The starting design was a nanobody of 116 residues, set against a MORN repeat protein from Fusobacterium, possibly just one domain of it. Every structure and binding effect described here was predicted by computer, not measured.

Target: MQTFENGKQNRPFEVHYLDGKLQIKGNYKDDKKDGIWEYYREDGILEGKVTYKNDEANGKYEAYFENGKTLYSDGTYINGKKNGIEKEYYMSGKVQSVTTYKNDVPEETIMYYPSGKVYMKRNYNKTYEITYYYEICCF

Starting design: QVQLVESGGGLVQPRGSLRLSCAASGFTFSRYQVSWYRQAPGKEREMVSTIAHVGNITNYSDSVKGRFTISRDNAKNTVYLHMNSLKPEDTAVYYCNAFRGGLYPWGQGTQVTVSS

Backbone model:
Amino acid sequence: MQTFENGKQNRPFEVHYLDGKLQIKGNYKDDKKDGIWEYYREDGILEGKVTYKNDEANGKYEAYFENGKTLYSDGTYINGKKNGIEKEYYMSGKVQSVTTYKNDVPEETIMYYPSGKVYMKRNYNKTYEITYYYEICCF
Amino acid sequence: QVQLVESGGGLVQPRGSLRLSCAASGFTFSRYQVSWYRQAPGKEREMVSTIAHVGNITNYSDSVKGRFTISRDNAKNTVYLHMNSLKPEDTAVYYCNAFRGGLYPWGQGTQVTVSS
Repeated sequence: MQTFENGKQNRPFEVHYLDGKLQIKGNYKDDKKDGIWEYYREDGILEGKVTYKNDEANGKYEAYFENGKTLYSDGTYINGKKNGIEKEYYMSGKVQSVTTYKNDVPEETIMYYPSGKVYMKRNYNKTYEITYYYEICCF
Repeated sequence: QVQLVESGGGLVQPRGSLRLSCAASGFTFSRYQVSWYRQAPGKEREMVSTIAHVGNITNYSDSVKGRFTISRDNAKNTVYLHMNSLKPEDTAVYYCNAFRGGLYPWGQGTQVTVSS
């Protein structure tokens, strides 16, 4: 069930699935999304969080593995668009990738083995070049 | 094998509508931001729309804002681009992509042609 608010008030906001489990939780300030907004899957497990200011995603975002506790990615929005570093993680919590965004457009991704060694670099220039680095053992 | 398959293109009249589909197999689409790109002959590939993996945050290029709508159906592992008020300038091959992790870069795309 969605709650509709009319007017310019600072209000908590919640949406629930038909079975009553929380789906969305956040706040409005002057009829605009403000602060941390939480999104939940149908099983009631936390899917992710997005920070808003004046109805725009602005600040940190986080996304969780299916257990709702282990982070699989985080990054930053500026004025509704991804900007700066986004990290993706292995289930262990080690960094799997780092992607640089400019206004929702990825510019480069660096991929890591669980050891922390670079696995691959992908440059998303207009030709979308990919450079691979292999973990080579002596055999 | 990880695969993204675009479909739904075709020949349309100006001001017509099309819905493109981007179906994923071999991975879970819901973990990734998905973007639609297009490439006209002799032009560079350009982003036209994005949909985020959390909160369904959408963005559009200025050239398509107000005419195109991106949506996501995670149960069907599919992303859509609903295109309205099509113009001859929208003629291009359209591609979807999720640029996170080691995902396969580009599919074959789907041709959209708007008669002049």

Numbering runs sequentially along each chain. The nanobody lay mainly across the target's strands. In CDR1, R31 met target F65, E66 and Y72. In CDR2, V54 and I57 rested around target V50. CDR3 offered backbone hydrogen bonds to target E88 and R122, and framework W106 leaned on target Y128.

## Design 1

Q33R, I57V and G102A brought a large predicted loss. Originally, Q33 hydrogen-bonded to target K82, and I57 lay against target V50 and Y77. The variant could not be placed reliably, leaving no contacts to explain the loss.

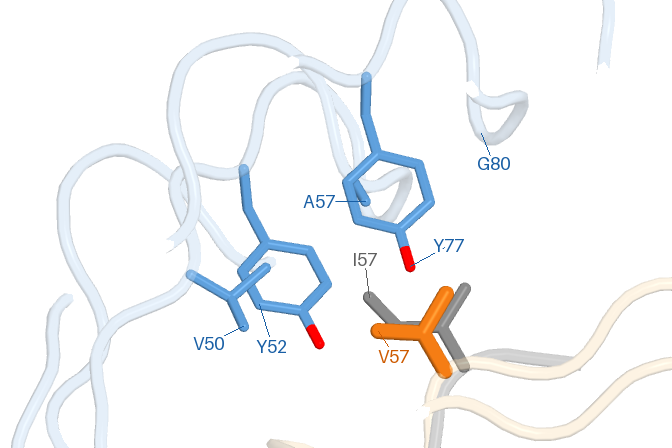
I57V is shown near target V50 and Y77, with the old side chain gray, the new one orange and target residues blue. Only one of the repeated predictions is pictured each time, with dashes for its possible hydrogen bonds; the description keeps to bonds found in a majority of the models.

## Design 2

With Y32L, Q33R and G102A, predicted binding was much weaker. L32 only grazed the target. R33 bonded to the backbone of target D104 but brought positive charge near target K82. A102 reached target M111, while binder L103 lost its backbone bond to target R122. No single cause could be separated out.

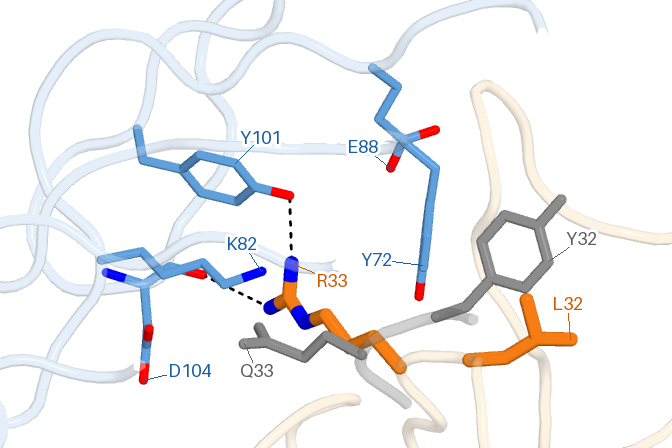
Q33R and Y32L are shown with target Y72, K82 and D104.

## Design 3

A52D, H53Q and G102A were predicted to be strongly deleterious. H53 had nestled against target Y61 and Y72 and bonded to target S73. What replaced those contacts was unknown, because the new placement was uncertain.

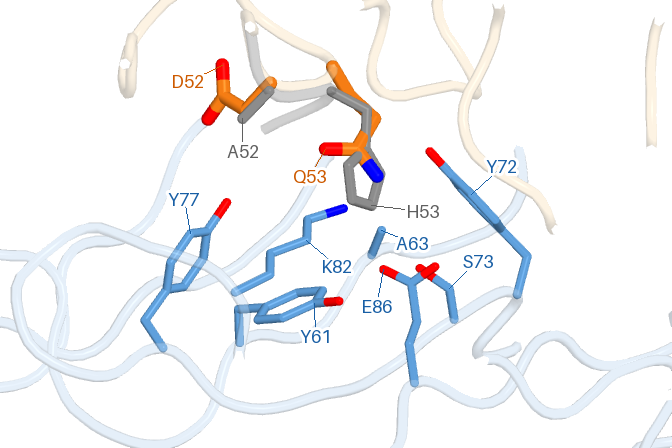
H53Q and A52D are overlaid on the earlier pose, near target Y61, Y72 and Y77.

## Design 4

G102A, L103S and Y104N gave a predicted gain, making this the running best. The backbone bond to target R122 passed from binder position 103 to A102, and N104 touched target I130, where the tyrosine had held no lasting contact. Since G102A had also appeared in the losses, its setting probably mattered.

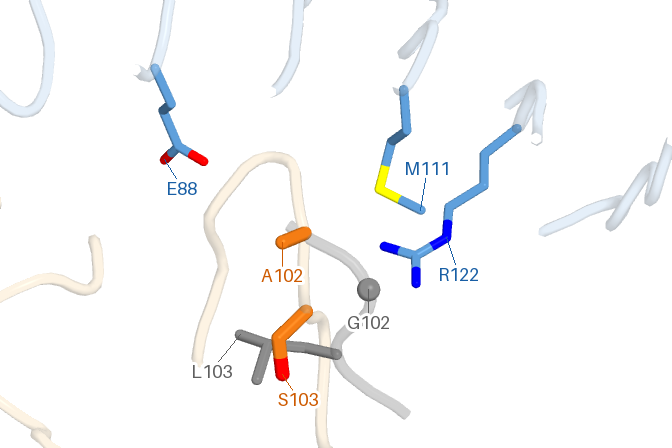
G102A and L103S are shown beside target E88, M111 and R122.

## Design 5

Adding T28P, R31N and S103G made a design inferior by the score. Binder positions 28 and 103 had little contact before or after. N31 still touched target Y72, but gave up target F65 and the salt bridge to target E66, plausibly because asparagine is shorter and uncharged.

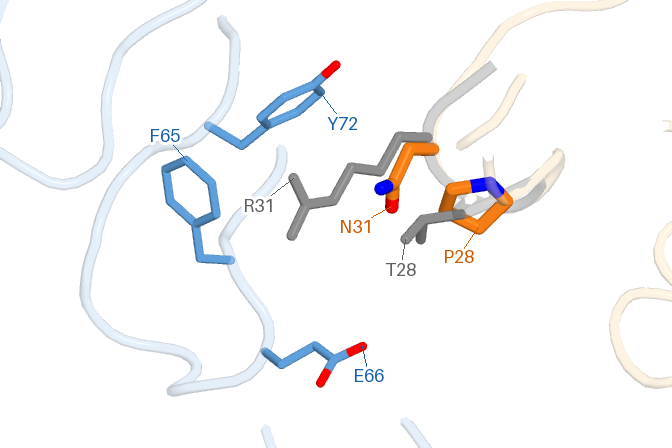
R31N and T28P appear with target F65, E66 and Y72.

## Design 6

H53I, V54L and I57Y were predicted to destabilize the complex. L54 stayed on the patch around target V50, and Y57 added hydrogen bonds to the target backbone at A57 and G80. However, I53 could not replace histidine's bonds to target S73 and K82, and binder R31 left target F65 and Y72. Those losses may have outweighed the additions.

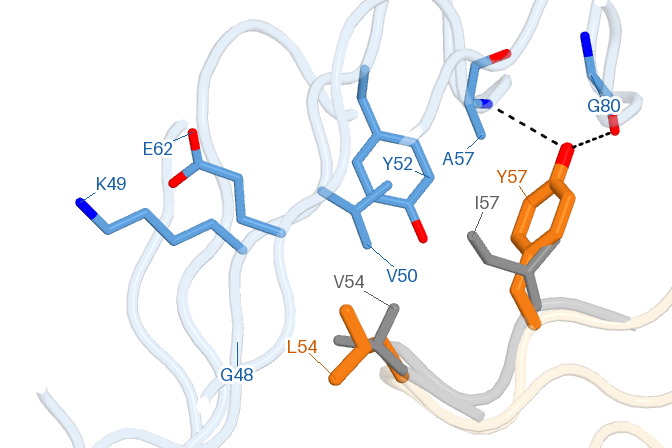
V54L and I57Y are shown among target G48, V50, A57 and G80.

## Design 7

Predicted binding was stronger with S30R, Q33R and I57V, which joined the running best. Where serine had hardly made contact, R30 formed salt bridges with target E42 and E47, despite target R41 nearby. R33 exchanged the bond to target K82 for a salt bridge with target D104, and V57 preserved the nonpolar packing. The charge pairs offered a likely explanation, though Q33R and I57V had fared badly in design 1.

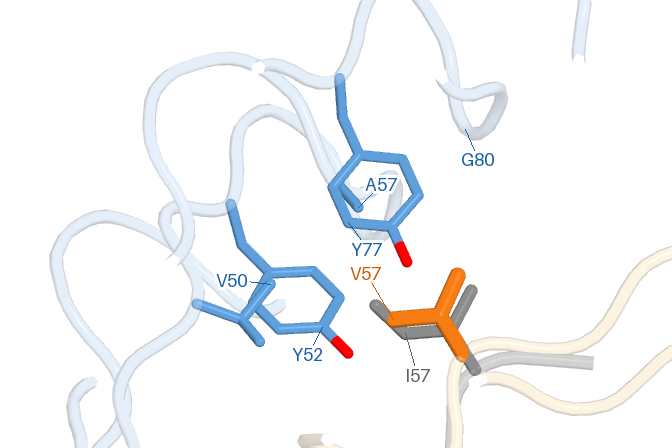
I57V is shown against target V50, A57 and Y77.

## Design 8

A large predicted loss followed R30M, R33H and G55R. Both newly paired arginines were removed, and a long, charged side chain replaced a glycine skimming target Y39, V50 and Y52. Lost charge pairing or crowding could have contributed, but no dependable pose emerged.

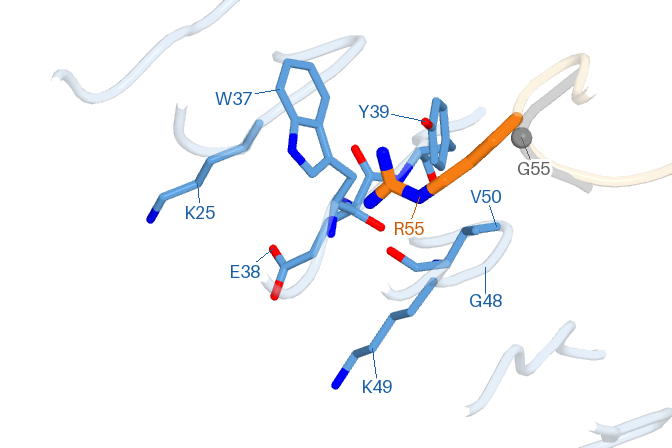
G55R is overlaid on the earlier pose, near target Y39, G48 and V50.

## Design 9

R30G, G101F and A102T were far inferior by the score. G30 made a backbone bond to target Y72 but could not keep the salt bridges. F101 gained packing on target E88, S97 and T109, while T102 lost alanine's contact with target M111 and its bond to target R122. The added bulk apparently did not compensate.

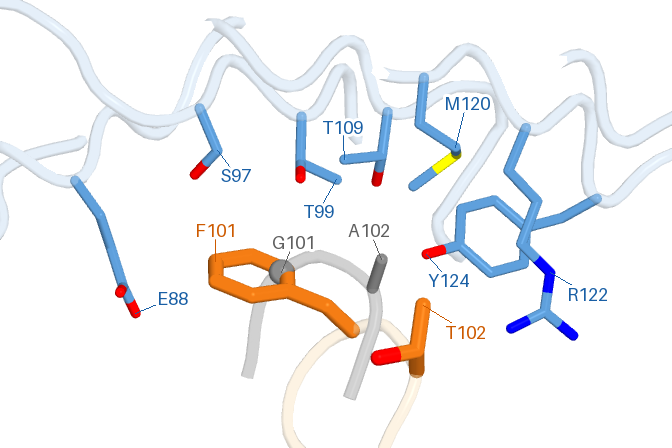
G101F and A102T are shown with target E88, S97, T109 and R122.

## Design 10

R31L, H53R and N59K were predicted to destabilize the complex severely. The original residues had bonded to target E66, S73, and G80 and D104, respectively. The variant's position was too uncertain to show which change mattered.

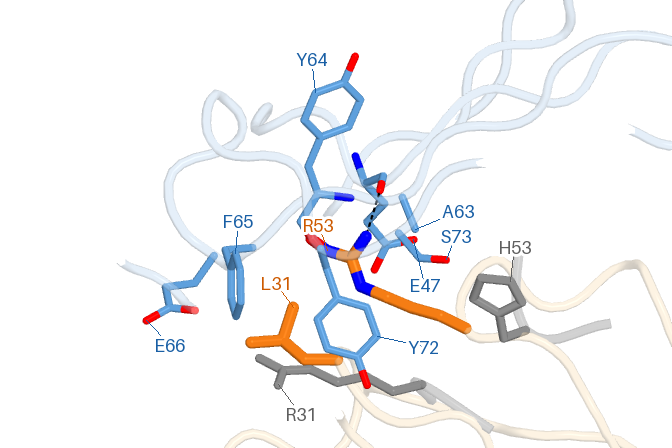
H53R and R31L appear near target F65, E66, Y72 and S73.

## Design 11

For R33H, G55E and N59P, predicted binding was far weaker. Both R33 and N59 had engaged target D104; histidine is shorter than arginine and mostly uncharged, and proline cannot donate a hydrogen bond. With no trustworthy pose, that explanation remained tentative.

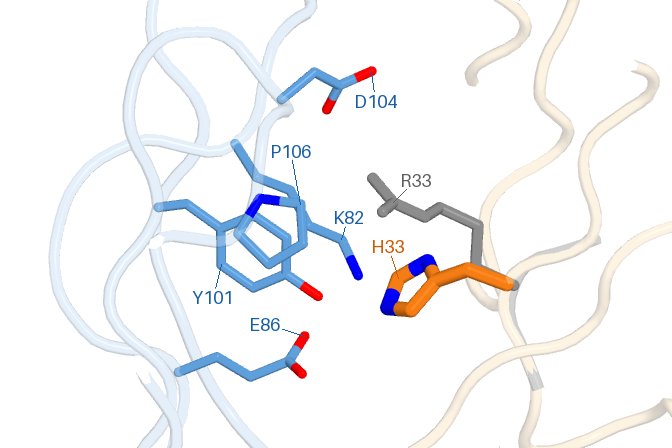
R33H is overlaid on the earlier pose, beside target K82 and D104.

## Design 12

R31M, R33E and F99W were predicted to be deleterious. M31 kept the aromatic packing but not the salt bridge to target E66. E33 paired with target K82 instead of target D104. W99 retained target Y124 but lost target T99, Y101 and P106, and neighboring CDR3 contacts also disappeared, suggesting that the larger ring unsettled the loop.

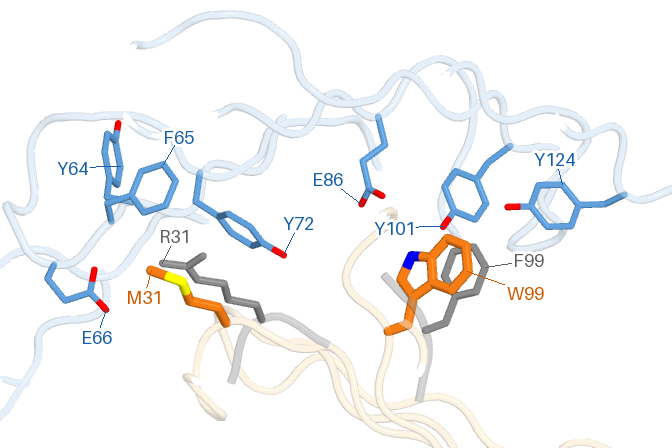
F99W and R31M are shown with target F65, Y72, Y101 and Y124.

## Design 13

F29L, A52D and H53Q proved superior by the score and were carried forward. Position 29 stayed clear of the target. D52 hydrogen-bonded to target Y77, which alanine had only brushed, and Q53 traded histidine's contacts for a bond to target K82. The same CDR2 pair had accompanied a large predicted loss in design 3, so any benefit seemed to depend on the surrounding sequence.

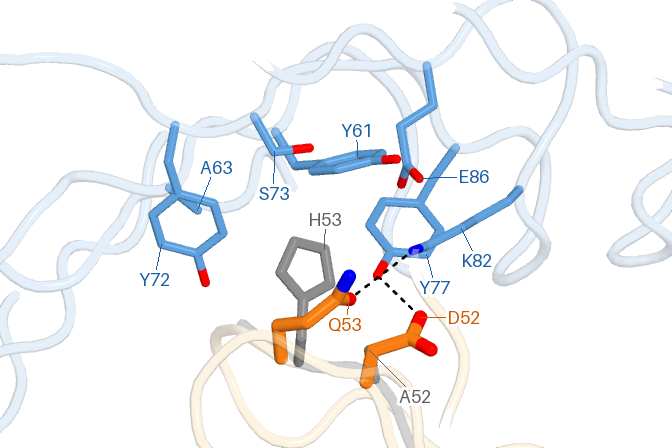
H53Q and A52D are shown near target Y72, Y77 and K82.

## Design 14

V54W, G55F and G101Y produced a large predicted loss against the new running best. All the rings found contacts: W54 moved toward target Y61 and Y72, F55 occupied valine's former patch, and Y101 bonded to target E88 and S97. But the pose shifted, and binder R30 lost its salt bridges to target E42 and E47. The bulk probably displaced the nanobody.

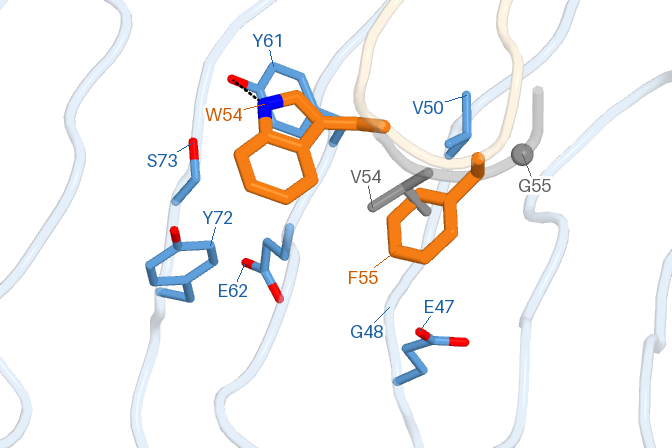
V54W and G55F are shown among target V50, Y61 and Y72.

## Design 15

With R31Y, F99Y and G101M, predicted binding fell sharply. Y31 bonded to target E66, and Y99 to target Y124, but Y99 left target T99 and P106. M101 gained side-chain packing while losing glycine's backbone bonds to target E88 and R122. Binder R30 also lost target E42, hinting at a wider disturbance.

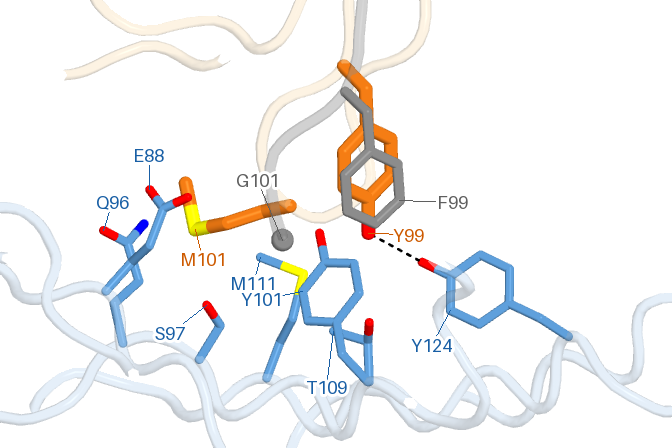
G101M and F99Y appear with target E88, S97, M111 and Y124.

## The resulting design

Design 13 was the best overall, far superior to the start by the score and with a confidently predicted interface. It carried F29L, S30R, Q33R, A52D, H53Q, I57V, G102A, L103S and Y104N.

Final design: QVQLVESGGGLVQPRGSLRLSCAASGFTLRRYRVSWYRQAPGKEREMVSTIDQVGNVTNYSDSVKGRFTISRDNAKNTVYLHMNSLKPEDTAVYYCNAFRGASNPWGQGTQVTVSS

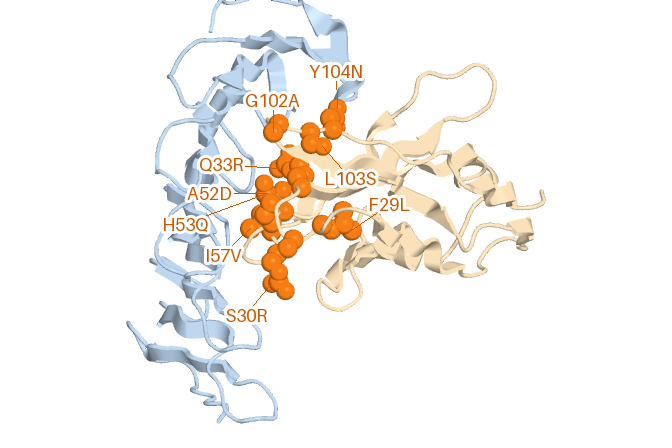
The whole final complex is shown with the target pale blue, the binder pale orange and side chains that differ from the start as orange spheres.

Because substitutions always came in groups, the lessons for single positions were inferences. The predictions favored arginines at binder positions 30 and 33, pairing with target E42 and E47 and with target D104, respectively, and R31 lying on target Y72. In CDR2, they favored compact valines at 54 and 57 around target V50, flanked by hydrogen-bonding side chains: D52 to target Y77, Q53 to target K82, and N59 to target G80 and D104.

In CDR3, the favored arrangement put F99 on target T99, P106 and Y124, paired R100 with target E88, and let G101 bond through its backbone to target E88 and R122, with small residues at 102 and 103. Binder Y37, N104 and W106 gathered at target Y128, and framework E44 paired with target K126.

The predictions argued against removing the CDR1 arginines, replacing the glycines at 55 and 101, or enlarging positions 54 and 99. Extra local contacts repeatedly accompanied weaker predicted binding when established ones were lost.